# What does Glutamyl-tRNA amidotransferase ask of an antibody?

The target is Glutamyl-tRNA amidotransferase from Aeromonas, possibly a single domain of it.

Target sequence: MTELSLLARIKADLLTARKARQANVVSVLNPLVAEASAPGFNDGKRESTDAEVVKVINGFISGIDLCIEKSGGKANESQEFELSLLKQYLPELMPHEELNGIIDGIISKGGYSKISDMKSIMSDLSVHAGRFDGKAAGELVKKKLLGNK

Starting antibody Fv, with HC and LC each numbered sequentially from 1: VH: EVQLQESGPSLVKPSQTLSLTCSVTGDSITSRDWSWIRKFPGNKLEYMGYIFYDGFTRYHPSLKSRISITRDTSKNQHYLQLSSVTTEDTATYYCANKNFTYWGEGTLVTVSA VL: DIVLTQSPATLSVTPGDSVSLSCRASQSVSYDLHWYQQKSHESPRLLIKYATQLQSGIPSRFSGSGSGTDFTLSINSVETEDFGMYFCQQGFPDPPTFGGGTKLEIK

Here is the predicted structure of the unmutated complex.
């Protein structure tokens, strides 16, 4: 028995929302299912993985955040609802101690020591995309690189 | 190894604000999303509200006018405030993560004159 | 809000019996239905997520079935540590809600 995939859960929730005539939920989940299905479909017509779906969800969130920023920085009620709904599907992030250890390992293995190495470190960290907050990870990497001096 | 512990007063008078703290050990509160749930006498469980790892909040509609969930990342704590309490708010209060897989021990709060 | 109705309210069994606990939703929740155990003086413990998926660390004697509005938690060969309260919970639509519980008593 395989676990229910994230995409399958979102599809099931969309169906539930349609039956319940929840137009505000449908308006968010319908385009999300379309975009989240594409990675797997375009790669041999398989189901998209949870990591691929999380990347799409984060893209939607980033798009909403940009709209909020461009219109004065305060989310309206519709945007707050959309963010709350999308964020519900995001998995928990890896424990801070695990992230810290992964970054230490990357820095050590690559011999990194300078702020100019940030791009390489973040690229190496990207194999764990969806399991860490990119901003928090970048701040942690900076702290480690500056602390080595 | 994530552990949660609720704390706060066990007795609150009607019309006051109920204030509780959830102290988290074993992980940073910025790594997870957290929730508050309460269990009334008679074993009825009620989801109260939610705080995401980035501080964004969502509340049960029936509580939205009275509830506030906040955090202090430097203390690794998040907080529940429920204003204008009545005896109907007497319950055991739990903090938990988003998926309800880690729960605190619970703290009984009695609202009585 | 989605009402989850659990039955029976109390179930008395002898260790070794196999039992089924029922949860009925007031409208379809698809597979978004989860089961918890709460023993006396303990916090709730997740047993089954998304109707059928056994949580890591939960004994295989527990299983879940159902979808839509009718859900069942099954315990094969009840053990003495299994007595306590059992709750179902739906995660969609918002807000999440819980059933009233079934008390499992060991005779």
């Amino acid at each position: 028995m395989t676990e229910l995939s994230l995409l399958a859960r979102i599809k099931a929730d969309l169906l539930t929302a349609r039956k319940a005539r929840q137009a505000n939920v449908v308006s968010v989940l319908n385009p999300l299912v379309a975009e989240a299905s594409a990675p797997g479909f375009n790669d041999g017509k398989r189901e998209s993985t949870d990591a691929e779906v999380v990347k799409v969800i984060n893209g939607f969130i980033s798009g909403i955040d940009l709209c909020i920023e461009k219109s004065g920085g305060k989310a309206n009620e519709s945007q707050e609802f959309e963010l709350s709904l999308l964020k519900q599907y995001l998995p928990e992030l890896m424990p801070h101690e695990e992230l810290n250890g992964i970054i230490d390992g990357i820095i050590s293995k690559g011999g990194y020591s300078k702020i100019s190495d940030m791009k390489s470190i973040m690229s190496d960290l990207s194999v764990h995309a969806g399991r860490f907050d990119g901003k928090a990870a970048g701040e942690l990497v900076k702290k480690k690189l500056l602390g080595n001096k | 190894e994530v552990q949660l512990q609720e704390s706060g007063p066990s007795l609150v008078k009607p019309s006051q604000t109920l204030s509780l703290t959830c102290s988290v050990t074993g992980d940073s509160i910025t790594s997870r999303d957290w929730s508050w749930i309460r269990k009334f006498p008679g074993n009825k469980l009620e989801y109260m509200g939610y705080i995401f790892y980035d501080g964004f909040t969502r509340y049960h509609p029936s509580l939205k006018s009275r509830i506030s969930i906040t955090r202090d990342t430097s203390k690794n704590q998040h907080y529940l405030q429920l204003s204008s309490v009545t005896t109907e708010d007497t319950a055991t209060y739990y903090c938990a993560n988003k998926n309800f897989t880690y729960w605190g021990e619970g703290t009984l709060v009695t609202v009585s004159a | 809000d989605i009402v989850l109705t659990q039955s029976p309210a109390t179930l008395s069994v002898t260790p070794g019996d196999s039992v089924s606990l029922s949860c009925r939703a007031s409208q379809s929740v698809s597979y978004d239905l989860h089961w918890y155990q709460q023993k006396s003086h303990e916090s709730p413990r997740l047993l089954i997520k998304y109707a059928t998926q056994l949580q890591s660390g939960i004994p295989s004697r527990f299983s879940g079935s159902g979808s839509g509005t009718d859900f069942t938690l099954s315990i094969n060969s009840v053990e003495t540590e299994d007595f306590g309260m059992y709750f179902c919970q739906q995660g969609f639509p918002d807000p999440p809600t819980f059933g009233g519980g079934t008390k499992l008593e060991i005779k």

All structures and binding outcomes here are computed, not measured in a laboratory.

## HC p.Thr30Ser with LC p.Pro93Val

What happens when HC Thr30, in CDR-H1, becomes serine while LC Pro93, in CDR-L3, becomes valine? The pair brings a large predicted loss, so the starting design remains the current lead. In that design both residues sit at the fringe: HC Thr30 lies near target Leu93, and LC Pro93 near target Thr16 and Gln22. With both changes the model settles on no trustworthy placement, so the contacts can't say which one matters, or why.

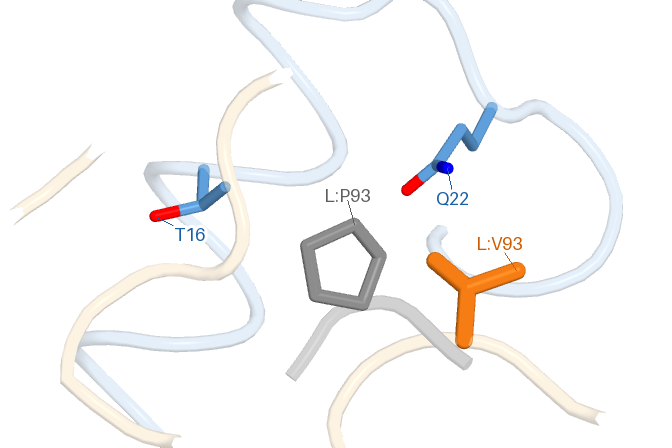
LC p.Pro93Val near target Thr16 and Gln22, with the old side chain in gray, the new one in orange and the target's residues in blue. In every panel, a dashed line is a polar contact in that particular model; the text follows the consensus of the predictions, so the two can differ.

## HC p.Arg58Ser with LC p.Gln53Thr

Suppose two longer polar side chains are shortened together, HC Arg58 in CDR-H2 to serine and LC Gln53 in CDR-L2 to threonine. How does binding fare? It is predicted to be far worse, and the current lead stays. There, HC Arg58 lies against target Ser84 and hydrogen-bonds to target Gln88, while LC Gln53 rests on target Glu3. The variant has no reliable pose, but a likely factor is length: serine and threonine reach less far. The trial can't divide the blame.

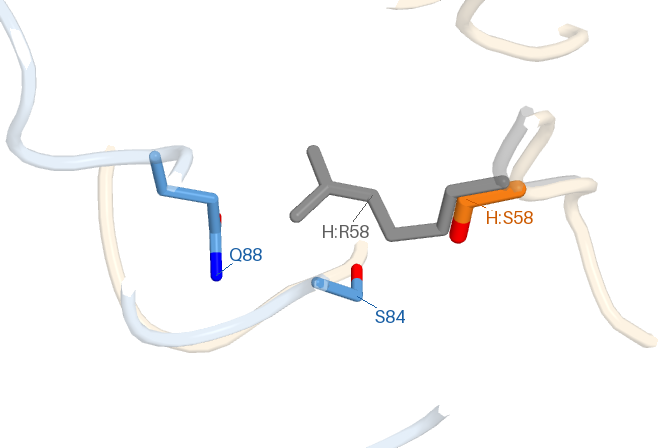
HC p.Arg58Ser laid onto the earlier design's pose, with target Ser84 and Gln88.

## HC p.Asp54Gly with HC p.Phe56Met

Two CDR-H2 positions change at once here. Can glycine stand in for HC Asp54, and methionine for HC Phe56? This trial is predicted to impair binding, and the current lead is kept. HC Asp54 had formed a salt bridge with target Lys87; Gly54 merely comes near target Glu80. HC Phe56 had covered target Glu80, Leu83, Ser84 and Lys87, whereas Met56 touches target Glu77 and Glu80 and adds a hydrogen bond from its own backbone to Glu80. The antibody also shifts on the target. Losing the negative charge opposite Lys87 probably hurts, though the two changes aren't separated.

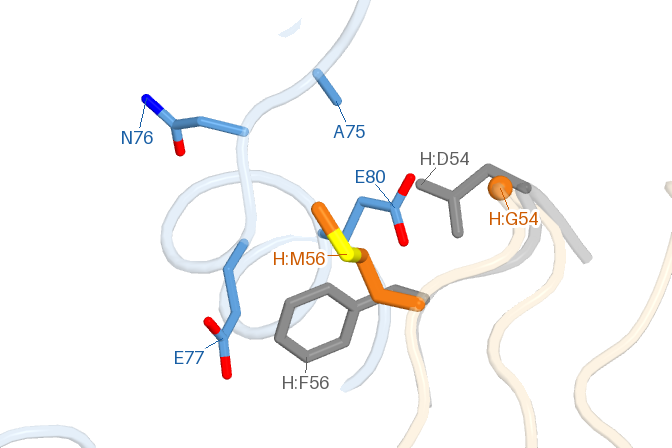
HC p.Phe56Met and p.Asp54Gly, with the old binder laid onto the new pose, near target Ala75, Asn76, Glu77 and Glu80.

## LC p.Asp94Gln

What if LC Asp94, in CDR-L3, trades its charge for the neutral amide of glutamine? A predicted gain follows, and this design becomes the current lead. Asp94 had only hovered near target Gln88. Gln94 lies against target Ser84 and hydrogen-bonds to both its side chain and its backbone. The longer, uncharged side chain seems to suit this polar spot. Elsewhere, HC Tyr50 now rests on target Gln88, and HC Lys64 pairs with target Glu77.

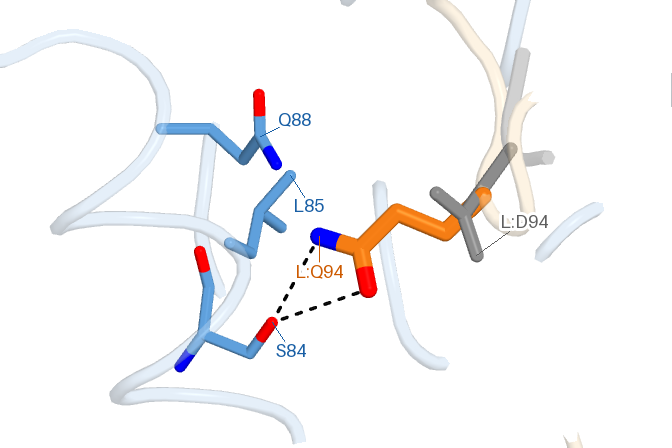
LC p.Asp94Gln with target Ser84, Leu85 and Gln88.

## HC p.Ser31Asp with LC p.Ser30Asp

Now an aspartate enters each chain, at HC Ser31 in CDR-H1 and LC Ser30 in CDR-L1. Does the added negative charge help? Binding is predicted to be worse, so the current lead holds. HC Asp31 actually gains contacts, packing on target Leu93, pairing with it backbone to backbone, and hydrogen-bonding to target His96. LC Asp30 stays at the margin, near target Ala12 and Thr16. Meanwhile LC Gln94 gives up its hydrogen bonds to target Ser84 for one to Gln88, and HC Lys64 loses a salt bridge with target Glu80. A negative charge at LC 30 may sit poorly in the neighborhood of target Asp13, but the pair hides each change's share.

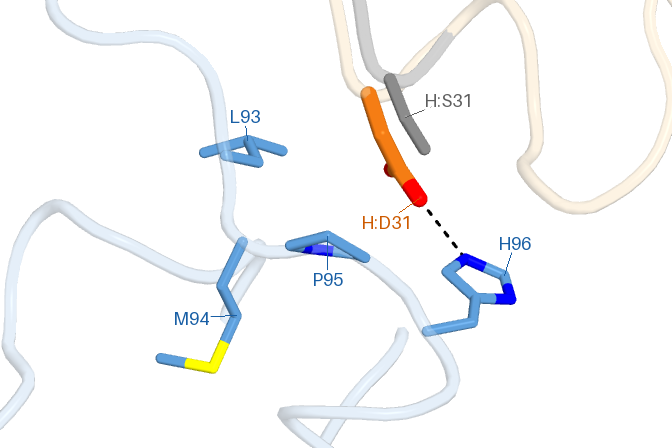
HC p.Ser31Asp with target Leu93, Met94, Pro95 and His96.

## HC p.Ser31Asp with HC p.Asp54Asn

HC p.Ser31Asp returns, this time beside p.Asp54Asn in CDR-H2. What does the new partnership do? It is predicted to bind far worse, and the current lead is unchanged. In that lead, HC Ser31 sits loosely by target Leu93 and His96, while HC Asp54 holds target Lys87 through a salt bridge. The variant yields no dependable pose. Asparagine has no charge to offer Lys87, a plausible reason, but which change does the damage?

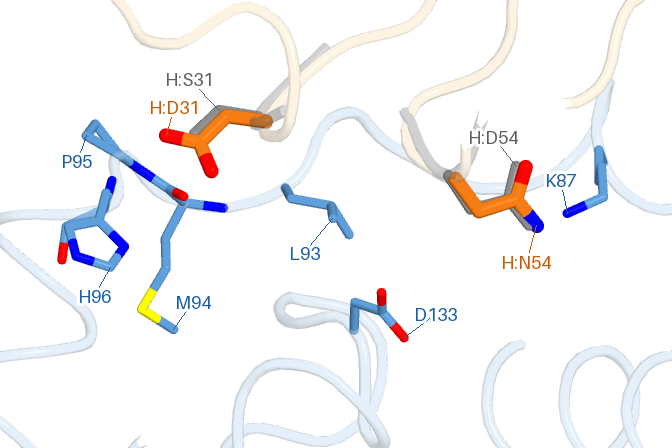
HC p.Asp54Asn and p.Ser31Asp laid onto the earlier design's pose, with target Lys87, Leu93, Met94, Pro95, His96 and Asp133.

## HC p.Asp54Asn

So what does p.Asp54Asn do on its own? By itself it causes a large predicted loss; the current lead stands. Asn54 drops the salt bridge to target Lys87 and lies only loosely near target Asp65 and Leu83. HC Phe56 also loses its packing on target Ser84 and Lys87. HC Asp33 picks up a salt bridge with Lys87, yet the predicted loss remains large. The likeliest reading is that a negative charge is needed at position 54 itself.

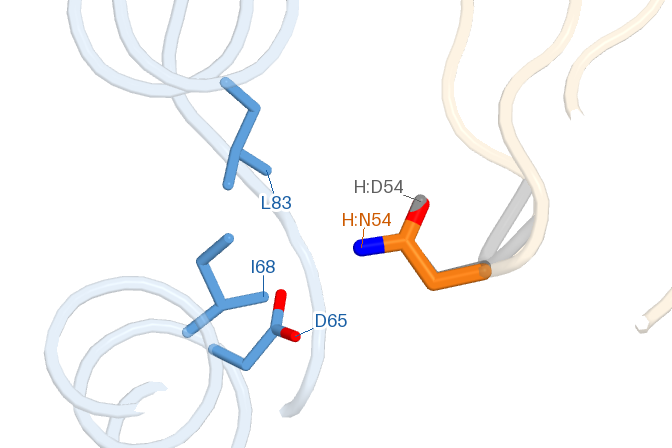
HC p.Asp54Asn, with the old binder laid onto the new pose, near target Asp65, Ile68 and Leu83.

## LC p.Phe92Glu

Could LC Phe92, an aromatic residue in CDR-L3, give way to glutamate? This change is predicted to impair binding, and the current lead continues. Phe92 had packed against target Asp13, Thr16 and Val25. With Glu92 the antibody takes a different pose, in which the new side chain faces the like charge of target Glu92. Trading an aromatic surface for a negative charge probably suits neither setting.

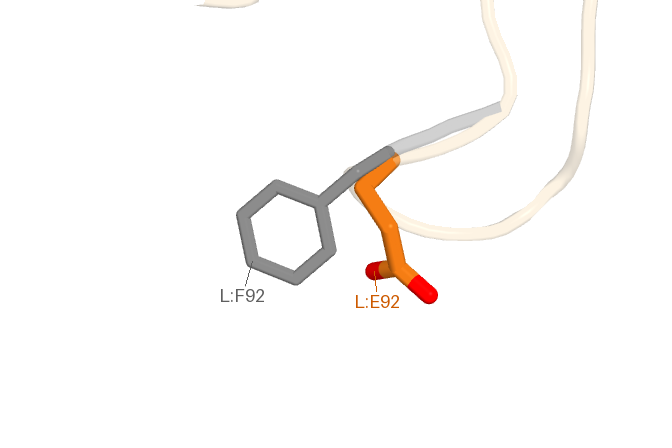
LC p.Phe92Glu, with the old binder laid onto the new pose and no target residue close enough to be drawn.

## HC p.Arg32His with HC p.Asn97Arg

Can the positive charge move from HC Arg32, in CDR-H1, to HC position 97, in CDR-H3, by making them histidine and arginine? The swap is predicted to make binding far worse, leaving the current lead in place. Arg32 had formed the salt bridge with target Glu92, and Asn97 a hydrogen bond to it. Now Arg97 makes the salt bridge and His32 the hydrogen bond, so Glu92 is still well served. LC Gln94 loses its hydrogen bonds to target Ser84, but the contacts don't fully explain so large a loss.

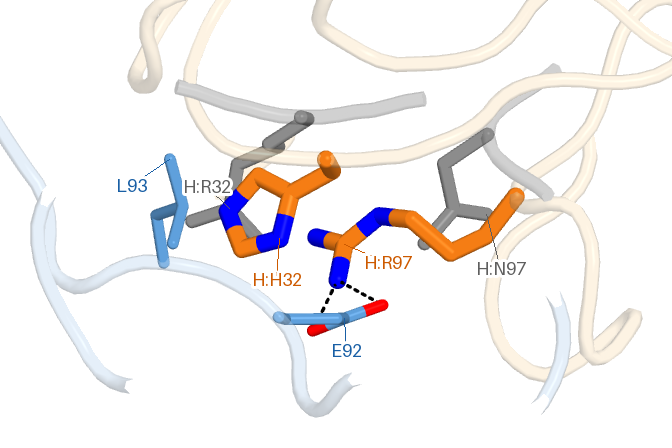
HC p.Arg32His and p.Asn97Arg with target Glu92 and Leu93.

## LC p.Pro93Arg

What becomes of CDR-L3 when LC Pro93 turns into a long, charged arginine? A large predicted loss results, and the current lead survives. Pro93 had rested on target Gln22. Arg93 gives no convincing pose, so the contacts leave the cause open.

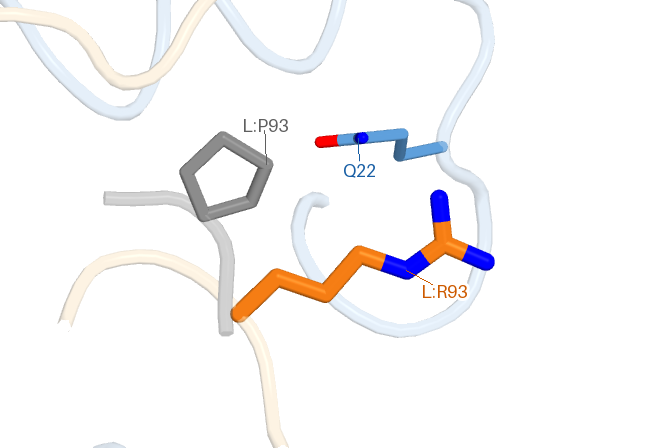
LC p.Pro93Arg with target Gln22.

## HC p.Phe56Tyr

Phenylalanine and tyrosine differ by a single hydroxyl. Does that matter at HC position 56? Binding is predicted to be far worse with tyrosine, and the current lead stays. Tyr56 hydrogen-bonds to the backbone of target Glu80 and still packs on target Ser84, but it loses its hold on target Leu83 and Lys87. The added polarity probably fits this packed spot badly, and the new hydrogen bond doesn't make up for it.

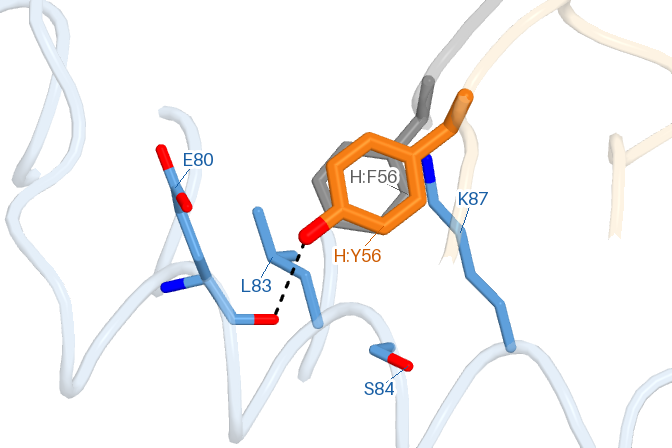
HC p.Phe56Tyr with target Glu80, Leu83, Ser84 and Lys87.

## HC p.Ser31Arg with LC p.Pro93Leu

Both positions have been tried before. What do arginine at HC 31 and leucine at LC 93 do together? They are predicted to improve binding, and the pair becomes the current lead. HC Arg31 hydrogen-bonds to the backbone of target Met94, where Ser31 had only brushed target Leu93 and His96; its greater length plausibly helps. LC Leu93 touches target Gln22 and Val25 only lightly. LC Ser30 now packs on target Asp13 and hydrogen-bonds to it. The gain belongs to the pair.

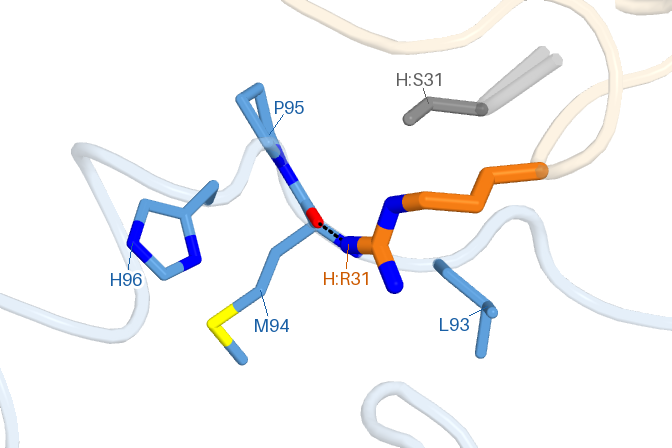
HC p.Ser31Arg with target Leu93, Met94, Pro95 and His96.

## LC p.Ser30Val with LC p.Tyr31Phe

What if two neighbors in CDR-L1 each lose a hydroxyl, LC Ser30 becoming valine and LC Tyr31 phenylalanine? The result is a large predicted loss, and the current lead is retained. Ser30 had hydrogen-bonded to target Asp13 and packed on it and Thr16, while Tyr31 covered target Leu4 and Ala12. No clear pose emerges for the variant. Valine can't replace Ser30's hydrogen bond, which may contribute, but neither change is tested alone.

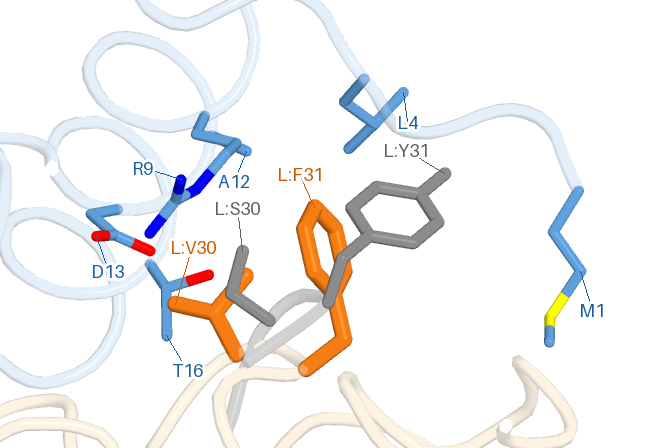
LC p.Ser30Val and p.Tyr31Phe with target Met1, Leu4, Arg9, Ala12, Asp13 and Thr16.

## HC p.Tyr53Lys with LC p.Phe92Tyr

Here HC Tyr53, in CDR-H2, becomes lysine, and LC Phe92 gains a hydroxyl as tyrosine. Where does that lead? To a predicted gain, and to a new current lead. HC Tyr53 had only skimmed target Lys87, and Lys53 finds no lasting partner. LC Tyr92 still packs on target Asp13 and Thr16, adds Gln22, and hydrogen-bonds to Gln22 and to the backbone of target Ala17. An aromatic ring with a polar tip seems to suit this site, though the two changes arrive together.

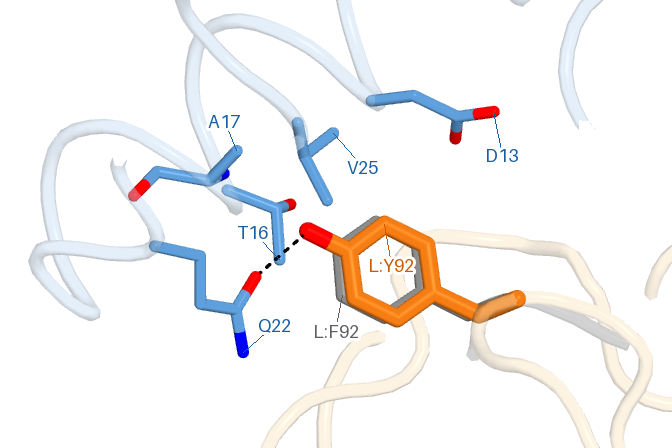
LC p.Phe92Tyr with target Asp13, Thr16, Ala17, Gln22 and Val25.

## LC p.Ser28Asn with LC p.Ser30Gly

Finally, what if CDR-L1 takes asparagine at LC Ser28 and glycine at LC Ser30? The pair is predicted to bind far worse, so the current lead is not replaced. Asn28 gains packing on target Thr16. Gly30, having no side chain, loses the hydrogen bond to target Asp13, and LC Tyr31 comes away from target Leu4 and Ala12. Those losses plausibly outweigh the gain, but the changes aren't separated.

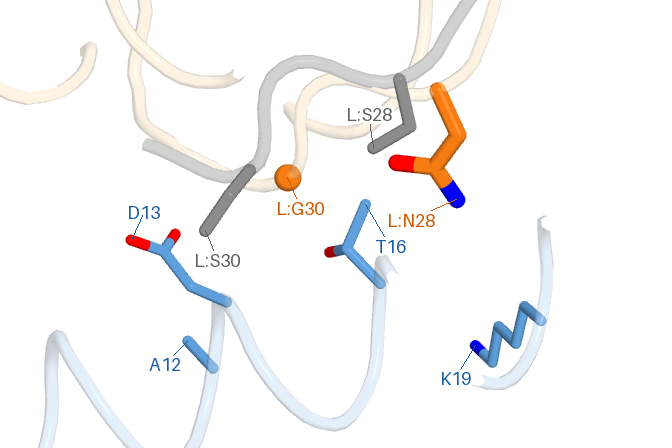
LC p.Ser30Gly and p.Ser28Asn with target Ala12, Asp13, Thr16 and Lys19.

## The design that remains

The overall best carries HC p.Ser31Arg and p.Tyr53Lys with LC p.Phe92Tyr, p.Pro93Leu and p.Asp94Gln. It is predicted to bind far better than the starting design.

Final sequence: VH: EVQLQESGPSLVKPSQTLSLTCSVTGDSITRRDWSWIRKFPGNKLEYMGYIFKDGFTRYHPSLKSRISITRDTSKNQHYLQLSSVTTEDTATYYCANKNFTYWGEGTLVTVSA VL: DIVLTQSPATLSVTPGDSVSLSCRASQSVSYDLHWYQQKSHESPRLLIKYATQLQSGIPSRFSGSGSGTDFTLSINSVETEDFGMYFCQQGYLQPPTFGGGTKLEIK

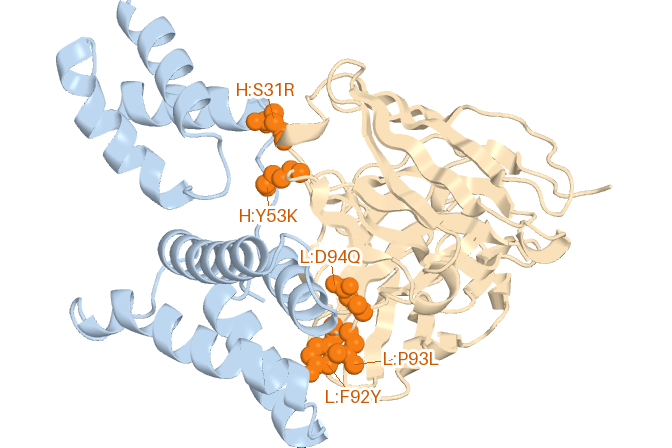
The whole final complex, with the target in pale blue, the binder in pale orange and the side chains that differ from the start as orange spheres.

## What does this target want from a binder?

On the heavy chain, the predictions favor a negative charge at position 54, facing target Lys87: asparagine alone is costly, and glycine fails alongside another change. They favor phenylalanine at 56, where tyrosine alone is costly and methionine appears only in a losing pair. Arg32 and Asn97 together serve target Glu92, and the one trial that alters them does so jointly, at a large predicted cost. At 31, arginine belongs to a winning pair and aspartate to two losing ones. Arg58 is best kept, though its evidence comes from a single pair.

On the light chain, position 92 favors an aromatic: glutamate alone is worse, and tyrosine arrives in a winning pair. Position 94 favors neutral, hydrogen-bonding glutamine over aspartate, a change tested alone. Ser30, beside target Asp13, looks worth keeping, since aspartate, valine and glycine all appear in losing pairs. At 93, avoid arginine; leucine is accepted within a winning pair, while valine falls in a losing one.

The broad lesson is to match charge where the target offers Lys87 and Glu92, keep aromatic packing at HC 56 and LC 92, and not assume that a new hydrogen bond repays lost packing.